Redesigning a minibinder against a VapC family toxin

The target is a type II toxin-antitoxin system VapC family toxin from Burkholderiales, and the sequence used may be only one domain of it. VapC toxins are generally ribonucleases.

Target sequence: MSADLLEGGYLLDTNVLSELMREAPAPEVLHWFAAQTSNRLYTCTINQAETLAGIAVLPAGKRRDALARAAQQIFEDGFAGRCLAFGSGSAEQFALVIAQRKRMGRPIEAVDAQVAAVALAAHLKLVTRNAKDFAGIDSLEVINPWQPH

The binder is a 92-residue minibinder, and each round below changed one or two of its residues, always starting from the running best.

Starting binder sequence: MSEKEKRKEAFREAADFLIELMRKGGLSAQEILDELDKKFKDNPDLQKLIEPYKKKAEKTHGEDYWWILAEAYKKLYRFANDLGSLADDFPQ

This is the structural model for those sequences.
Amino acid sequence: MSADLLEGGYLLDTNVLSELMREAPAPEVLHWFAAQTSNRLYTCTINQAETLAGIAVLPAGKRRDALARAAQQIFEDGFAGRCLAFGSGSAEQFALVIAQRKRMGRPIEAVDAQVAAVALAAHLKLVTRNAKDFAGIDSLEVINPWQPH
Amino acid sequence: MSEKEKRKEAFREAADFLIELMRKGGLSAQEILDELDKKFKDNPDLQKLIEPYKKKAEKTHGEDYWWILAEAYKKLYRFANDLGSLADDFPQ
């Protein structure tokens, strides 16, 4: 059994990706990102959709077009093979997440439940600014790079 | 200081300089990478490390592709800390 099979990876939420696309990202986020081996960094098609939608609603012009090209390169080249889809492979995890949060009296937004489900199905740690939004989900490790341990 | 340690210090200085330029504002990503190239013109290892990022900045009109600076920072940081490899540290 290789060491790679025993080491987990990270699923980067939309807010982490957006931070790294900014002119002056938080030093803590840059430091966390820089310390990681890139082949262990994942994202998902839900985060891709949120990113692309956020760019699509910007005013038409050079800035929107440049951001769209940048996002395309990030998701198609940077995360090639590591942008995971929400699908039948994660549907059962989605149902468990929804039910668990409902039983806690803290229902989770469907989009967040999908992201959590992808992370759980792929055995990834979730990296997000909004760790509280994912609180109490069994087996899901959540890391906030803005608040290192 | 050994030559290895001097190389690592140069990468650390470059990483710090990149962050300084980003936080001052007023420069595009391409201009920031050009300033790195200029400040460290006598360091061929560093020139080699940043060249792919300069090429990407030119292709994407630099100003709105800030992800490239995060990737360049990652490369400099990892080499400054003996964590880097030229072969496969960055997607792209």
């Amino acid at each position: 059994m290789s060491a790679d099979l025993l080491e987990g990876g990270y699923l980067l939420d939309t807010n982490v990706l957006s931070e790294l696309m900014r002119e002056a990202p938080a030093p803590e986020v840059l430091h966390w990102f820089a310390a990681q081996t890139s082949n262990r960094l994942y994202t998902c098609t839900i985060n891709q959709a949120e990113t692309l939608a956020g760019i699509a609603v910007l005013p038409a012009g050079k800035r929107r077009d440049a951001l769209a090209r940048a996002a395309q390169q990030i998701f198609e080249d940077g995360f090639a093979g590591r942008c995971l889809a929400f699908g039948s492979g994660s549907a059962e995890q989605f149902a468990l997440v929804i039910a668990q949060r409902k039983r806690m009296g803290r229902p989770i937004e469907a989009v967040d439940a999908q992201v959590a489900a992808v992370a759980l199905a792929a055995h990834l740690k979730l990296v997000t600014r909004n760790a509280k939004d994912f609180a109490g989900i069994d087996s899901l490790e959540v890391i906030n790079p803005w608040q290192p341990h | 200081m050994s030559e290895k340690e001097k190389r690592k210090e140069a990468f650390r200085e470059a990483a710090d300089f990149l962050i300084e330029l980003m936080r001052k504002g007023g420069l595009s990503a391409q201009e920031i990478l050009d300033e790195l190239d200029k400040k460290f013109k006598d360091n061929p290892d560093l020139q080699k490390l940043i060249e792919p990022y300069k090429k990407k900045a030119e292709k994407t009109h630099g100003e709105d592709y800030w992800w490239i600076l995060a990737e360049a920072y990652k490369k400099l940081y990892r080499f400054a800390n003996d964590l880097g490899s030229l072969a496969d540290d960055f997607p792209q």

The structures and the binding outcomes alike were computed from models; nothing here has been measured in the laboratory.

The site on the target is a mostly greasy surface built from helices, with Leu20, Met21, Leu30, Phe33, Ala34 and Ala70 among its residues. Polar and charged groups sit around it: Arg22 and Glu23 in one loop, Gln36 and Thr37 in another, and Arg69 and Gln73 on a helix. In the starting model, the binder's helix 4 supplied most of the contacts through Trp66, Trp67, Tyr73, Lys74, Tyr77 and Arg78. Helix 1 added Arg23, and the loop before helix 4 added Asp64 and Tyr65.

The first round tested Arg78→Lys on the binder's helix 4, and the variant ranked far worse in predicted binding, so the starting design remained the running best. Arg78 had lain against target Ala34 while its side chain hydrogen-bonded to the backbone of Ala35 and Gln36. With lysine, the model no longer settled on a trustworthy arrangement. Lysine keeps the positive charge but has fewer hydrogen-bonding groups, which may be why it was a poor stand-in.

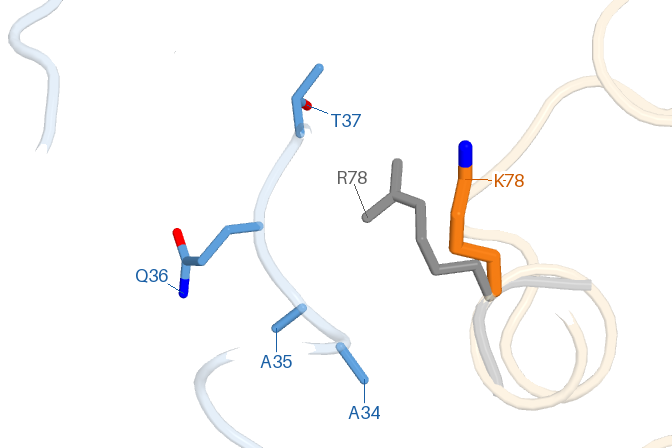
Arg78→Lys laid onto the earlier design's pose, with the old side chain in gray, the new one in orange, and target residues Ala34, Ala35, Gln36 and Thr37 in blue. Only one of the repeated predictions is pictured each time, with dashes for its possible hydrogen bonds; some don't hold up in repeat predictions, and the text doesn't count them.

Next came Ala70→Trp, also on helix 4. Predicted affinity decreased sharply and the mutation was dropped. The binder's Ala70 had made only light contact with target Leu20, Leu30 and Phe33, and the tryptophan variant gave no reliable pose. The likeliest reason is size: a large side chain where a methyl group had sat close to three greasy residues.

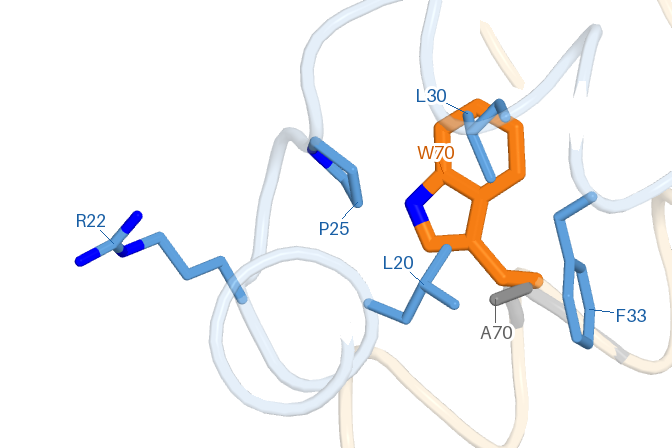
Ala70→Trp laid onto the earlier design's pose, with target residues Leu20, Arg22, Pro25, Leu30 and Phe33.

The third round paired Ala70→Lys with Tyr73→Ala, both on helix 4. The pair was predicted to impair binding severely, and the running best stood. Tyr73 had packed against target Leu30 and Ala34, and the double mutant had no dependable pose from which to read new contacts. A charged lysine facing greasy residues and the loss of an aromatic ring could each have hurt, but the round cannot separate them.

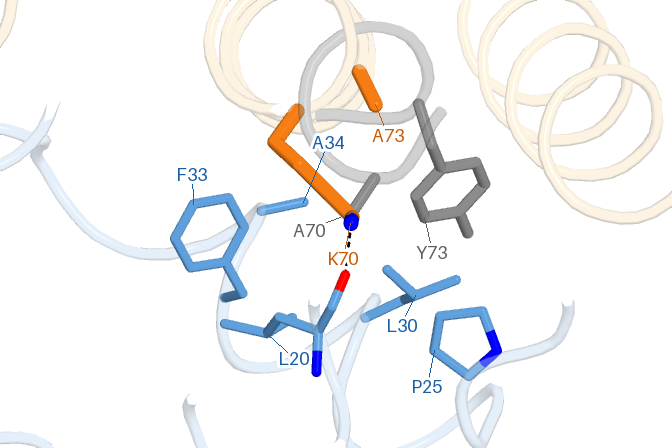
Ala70→Lys and Tyr73→Ala, with target residues Leu20, Pro25, Leu30, Phe33 and Ala34.

Phe90→Trp, in the loop near the binder's C-terminus, followed. It ranked far worse and was not kept. Phe90 had only grazed target Ser38, and the tryptophan version produced no pose worth trusting. So slight a starting contact does not explain so large a predicted loss.

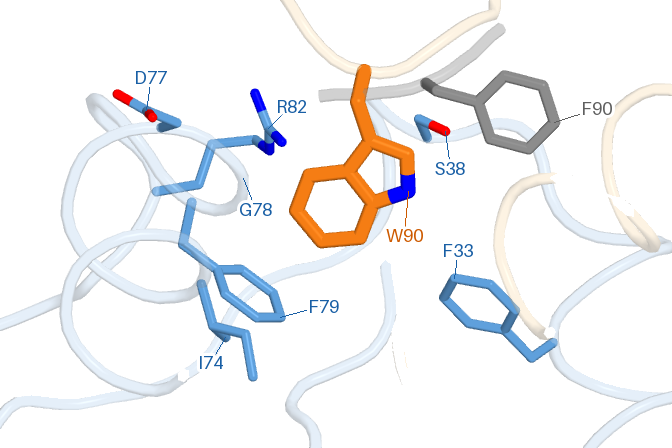
Phe90→Trp, with target residues Phe33, Ser38, Ile74, Asp77, Gly78, Phe79 and Arg82.

Arg78 was then mutated again, this time Arg78→Phe. Predicted binding was greatly reduced, and the starting design was still the one to beat. Phenylalanine can cover Ala34, but its side chain cannot form the hydrogen bonds that arginine made to the backbone of Ala35 and Gln36. That loss probably mattered, although the model again failed to converge on a clear pose.

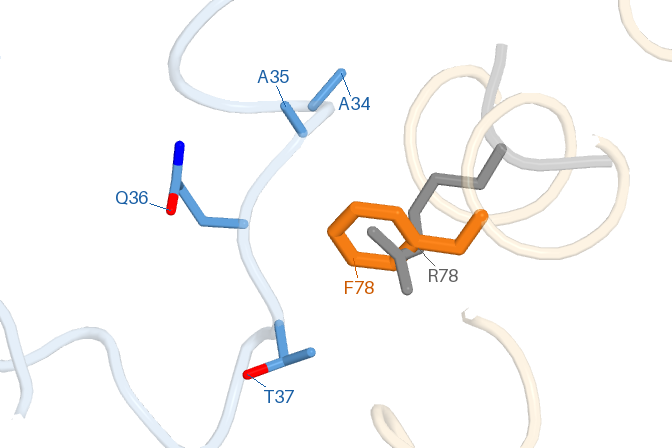
Arg78→Phe, with target residues Ala34, Ala35, Gln36 and Thr37.

In the sixth round the mutation was Trp66→Tyr, near the start of helix 4. It was predicted to improve binding by a large margin and became the new running best. Trp66 had packed on target Met21, Arg22 and Glu23; Tyr66 kept Arg22 and Glu23 but gave up Met21. Elsewhere, the binder's Ile19 now packed on Leu30, and the backbone of its Gly26 hydrogen-bonded to Glu23. Tyrosine's smaller, more polar ring may suit this charged loop better.

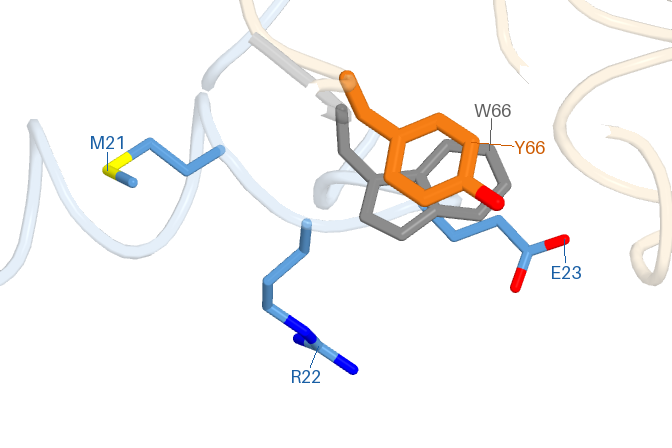
Trp66→Tyr, with target residues Met21, Arg22 and Glu23.

Leu27→Ala, in a loop, was combined with a second try at Arg78→Lys, now alongside Tyr66. The pair ranked worse, though not drastically, and was set aside. Position 27 merely brushed target Glu23 before and after. Lys78 kept the side-chain hydrogen bonds to the backbone of Ala35 and Gln36, so the listed contacts do not account for the loss. Lysine may simply hold those bonds less well, but the effect of Leu27→Ala was not isolated.

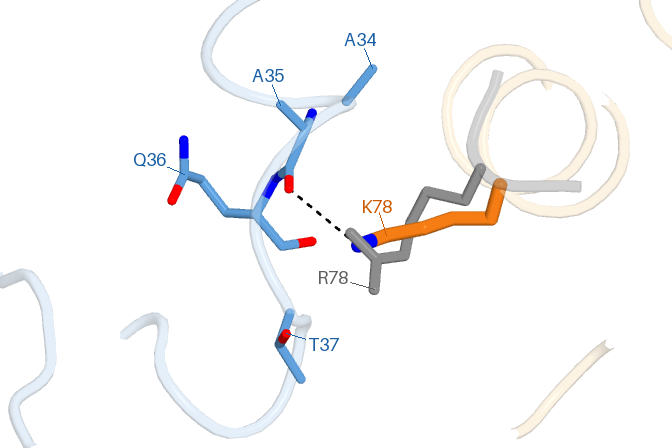
Arg78→Lys in the Tyr66 background, with target residues Ala34, Ala35, Gln36 and Thr37.

Round eight changed Arg23→Gln on helix 1 and Asp64→Asn in the loop before helix 4. Predicted affinity increased, and both mutations were carried forward. In the running best Arg23 had barely met target Ala24; Gln23 hydrogen-bonded through its side chain to the backbone of Pro25 and packed on Pro27. Asn64 made only faint contacts, much as Asp64 had. Glutamine's neutral amide may suit this backbone, but the two changes were never tested apart.

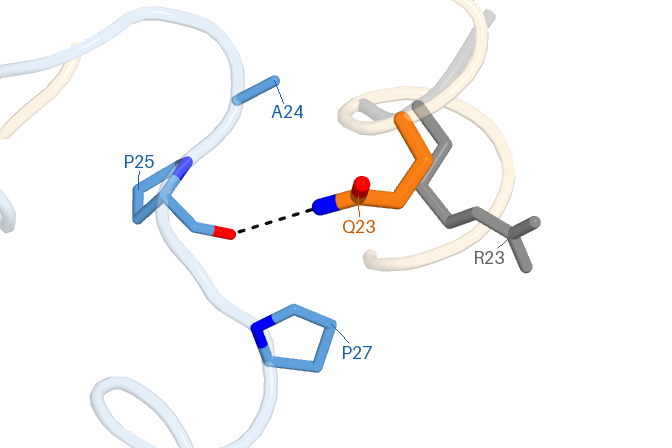
Arg23→Gln, with target residues Ala24, Pro25 and Pro27.

Asn64→Leu was then joined with Tyr77→Val on helix 4. Predicted binding was reduced, and the running best did not change. Leu64 gained packing on the target's Ala70, and some backbone hydrogen bonds appeared elsewhere. Tyr77 had covered target Ala34 and Ala35, whereas Val77 reached only Ala34. The smaller valine may have left some of the surface uncovered, though the share of each mutation is unknown.

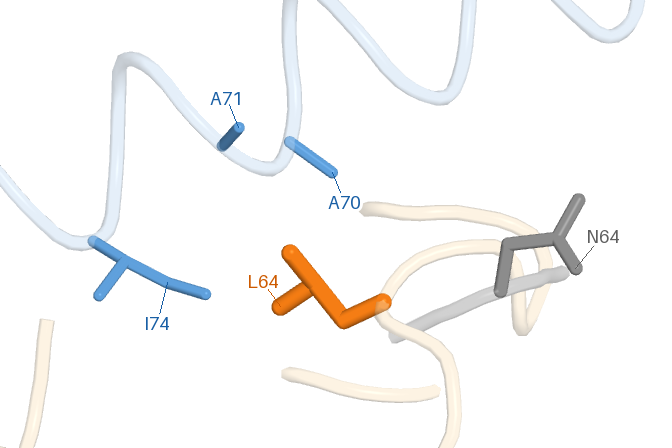
Asn64→Leu, with the old binder laid onto the new pose and target residues Ala70, Ala71 and Ile74.

The tenth round put tryptophan back with Tyr66→Trp. It ranked worse, and Tyr66 stayed. Trp66 regained packing on target Met21 while keeping Arg22 and Glu23, so more contact did not mean better predicted binding. This agrees with the earlier swap at the same position, and again suggests that the smaller, more polar ring fits better here.

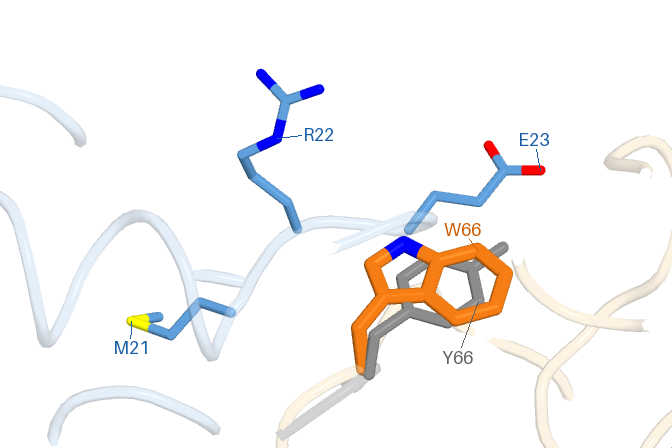
Tyr66→Trp, with target residues Met21, Arg22 and Glu23.

Tyr65→Arg, in the loop before helix 4, was paired with Asp88→Glu in the C-terminal loop. The outcome was a far worse predicted ranking, and neither was kept. Tyr65 had packed on target Ala70, Gln73 and Ile74 and hydrogen-bonded to Gln73; Arg65 only skimmed Glu23. Asp88 lost a hydrogen bond from its own backbone to Ser38, and Glu88 packed on Thr37 instead. Losing the aromatic ring at 65 is a plausible cause, but the pair hides how much each change cost.

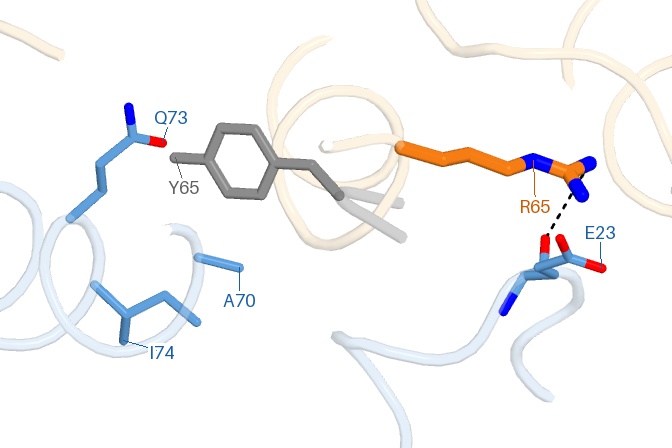
Tyr65→Arg, with target residues Glu23, Ala70, Gln73 and Ile74.

Phe90→Thr came next, and predicted binding was essentially unchanged, so the running best was retained. Phe90 now packed on target Phe33, Ser38, Leu41, Gly78 and Phe79, while Thr90 held no lasting contact. The ring's packing apparently contributed little to the prediction.

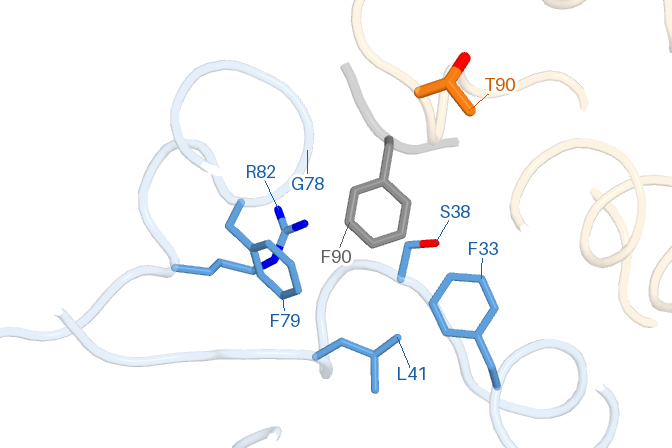
Phe90→Thr, with target residues Phe33, Ser38, Leu41, Gly78, Phe79 and Arg82.

With Phe90→Leu the ranking again hardly moved, and the mutation was not adopted. Leu90, like Thr90, kept no stable hold on the target. Two quite different side chains gave the same result, which suggests that this end of the binder tolerates losing the aromatic ring.

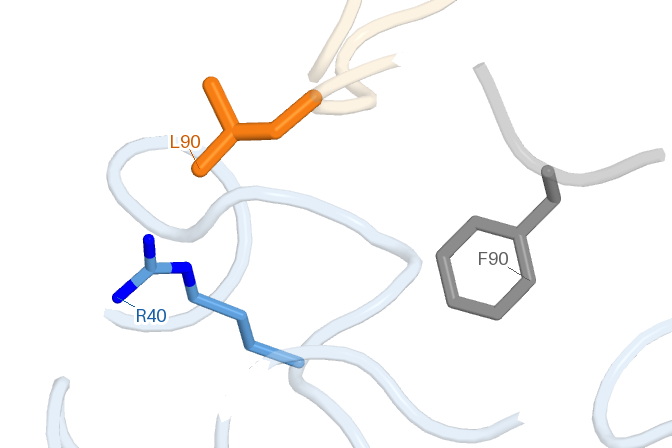
Phe90→Leu, with the old binder laid onto the new pose and target residue Arg40.

Asn64→Ser was tried by itself. It made no real difference to predicted affinity, and Asn64 stayed in the design. Asn64 had lightly touched target Arg63, Ala66 and Leu67; Ser64 packed on Leu67 alone. Both are small, neutral and polar, which may be why they were interchangeable.

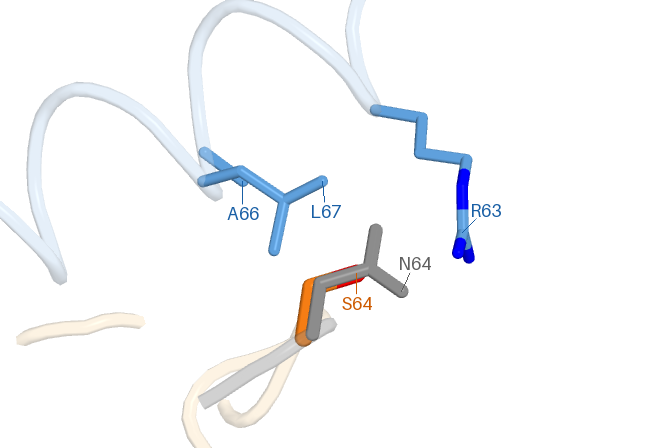
Asn64→Ser, with target residues Arg63, Ala66 and Leu67.

Round fifteen combined Met22→Phe on helix 1 with Arg78→Glu on helix 4. Binding was predicted to be far weaker, and both were discarded. Phe22 kept Met22's packing on target Pro25 and Leu30 and added Glu23. Glu78, by contrast, lost the hydrogen bonds Arg78 had made to the backbone of Ala34, Ala35 and Gln36, and only grazed Gln36 and Ser38. Reversing the charge at 78 is the likelier culprit, though Met22→Phe was not tested alone.

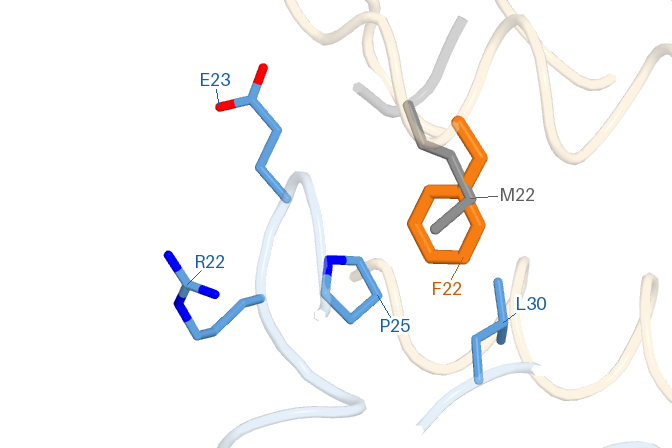
Met22→Phe, with target residues Arg22, Glu23, Pro25 and Leu30.

Glu71→Phe, on helix 4, was next. It ranked better and became the running best. Glu71 had scarcely touched target Phe33, whereas Phe71 packed on it, a sensible trade of a charge for an aromatic ring beside another ring. The surroundings also shifted: the binder's Trp67 gained Gln73 but gave up Leu17, Leu20 and Phe79, Asp89 hydrogen-bonded to Ser38, and Phe90 packed on Asp77.

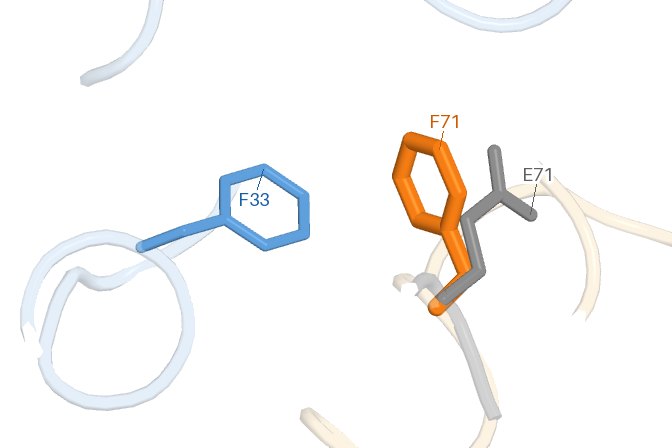
Glu71→Phe, with target residue Phe33.

Arg78→Phe was then repeated in this improved background. It again ranked far worse, and Arg78 was kept. This time the pose could be read: Phe78 packed on target Gln36 and Thr37, but the side-chain hydrogen bonds to the backbone of Ala34, Ala35 and Gln36 were gone, as was the one between Asp89 and Ser38. Greasy contact evidently did not make up for the missing polar ones.

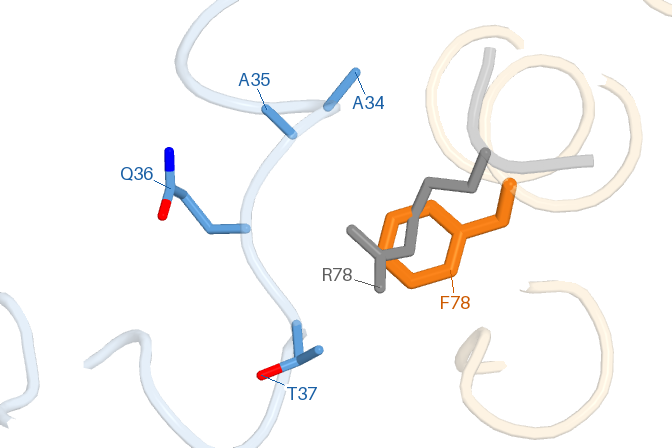
Arg78→Phe in the Phe71 background, with target residues Ala34, Ala35, Gln36 and Thr37.

The best design overall was therefore the one carrying Arg23→Gln, Asp64→Asn, Trp66→Tyr and Glu71→Phe, and it ranked far better than the start in predicted binding.

Final binder sequence: MSEKEKRKEAFREAADFLIELMQKGGLSAQEILDELDKKFKDNPDLQKLIEPYKKKAEKTHGENYYWILAFAYKKLYRFANDLGSLADDFPQ

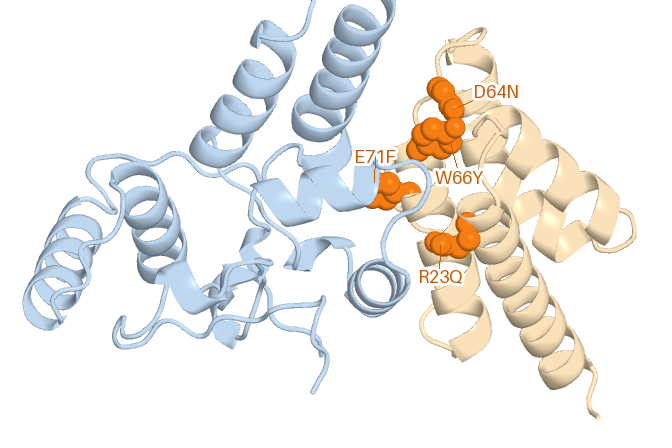
The whole final complex, with the target in pale blue, the binder in pale orange, and the side chains that differ from the start as orange spheres.

What the predictions favor is a binder whose helix 4 carries the interface. Position 78 calls for arginine, whose side chain hydrogen-bonds to the target backbone at Ala34, Ala35 and Gln36; phenylalanine failed twice, lysine failed alone and in a pair, and glutamate failed in a pair. Position 71 wants an aromatic ring against Phe33 rather than a charge. Position 66, beside Arg22 and Glu23, prefers tyrosine to tryptophan. Position 70 should probably stay small, since tryptophan was strongly disfavored and lysine failed alongside another change.

Aromatic side chains also look worth keeping at 65, 73 and 77, although each was replaced only as part of a pair. Glutamine at 23 is promising for its hydrogen bond to the backbone of Pro25, with the same caution. Position 64 accepts small polar residues, and position 90 tolerates threonine or leucine, while tryptophan there ranked poorly in the starting design. The things to avoid are bulk where the helix runs close to the target, charge facing its greasy patch, and any swap that gives up arginine's hydrogen bonds for more packing.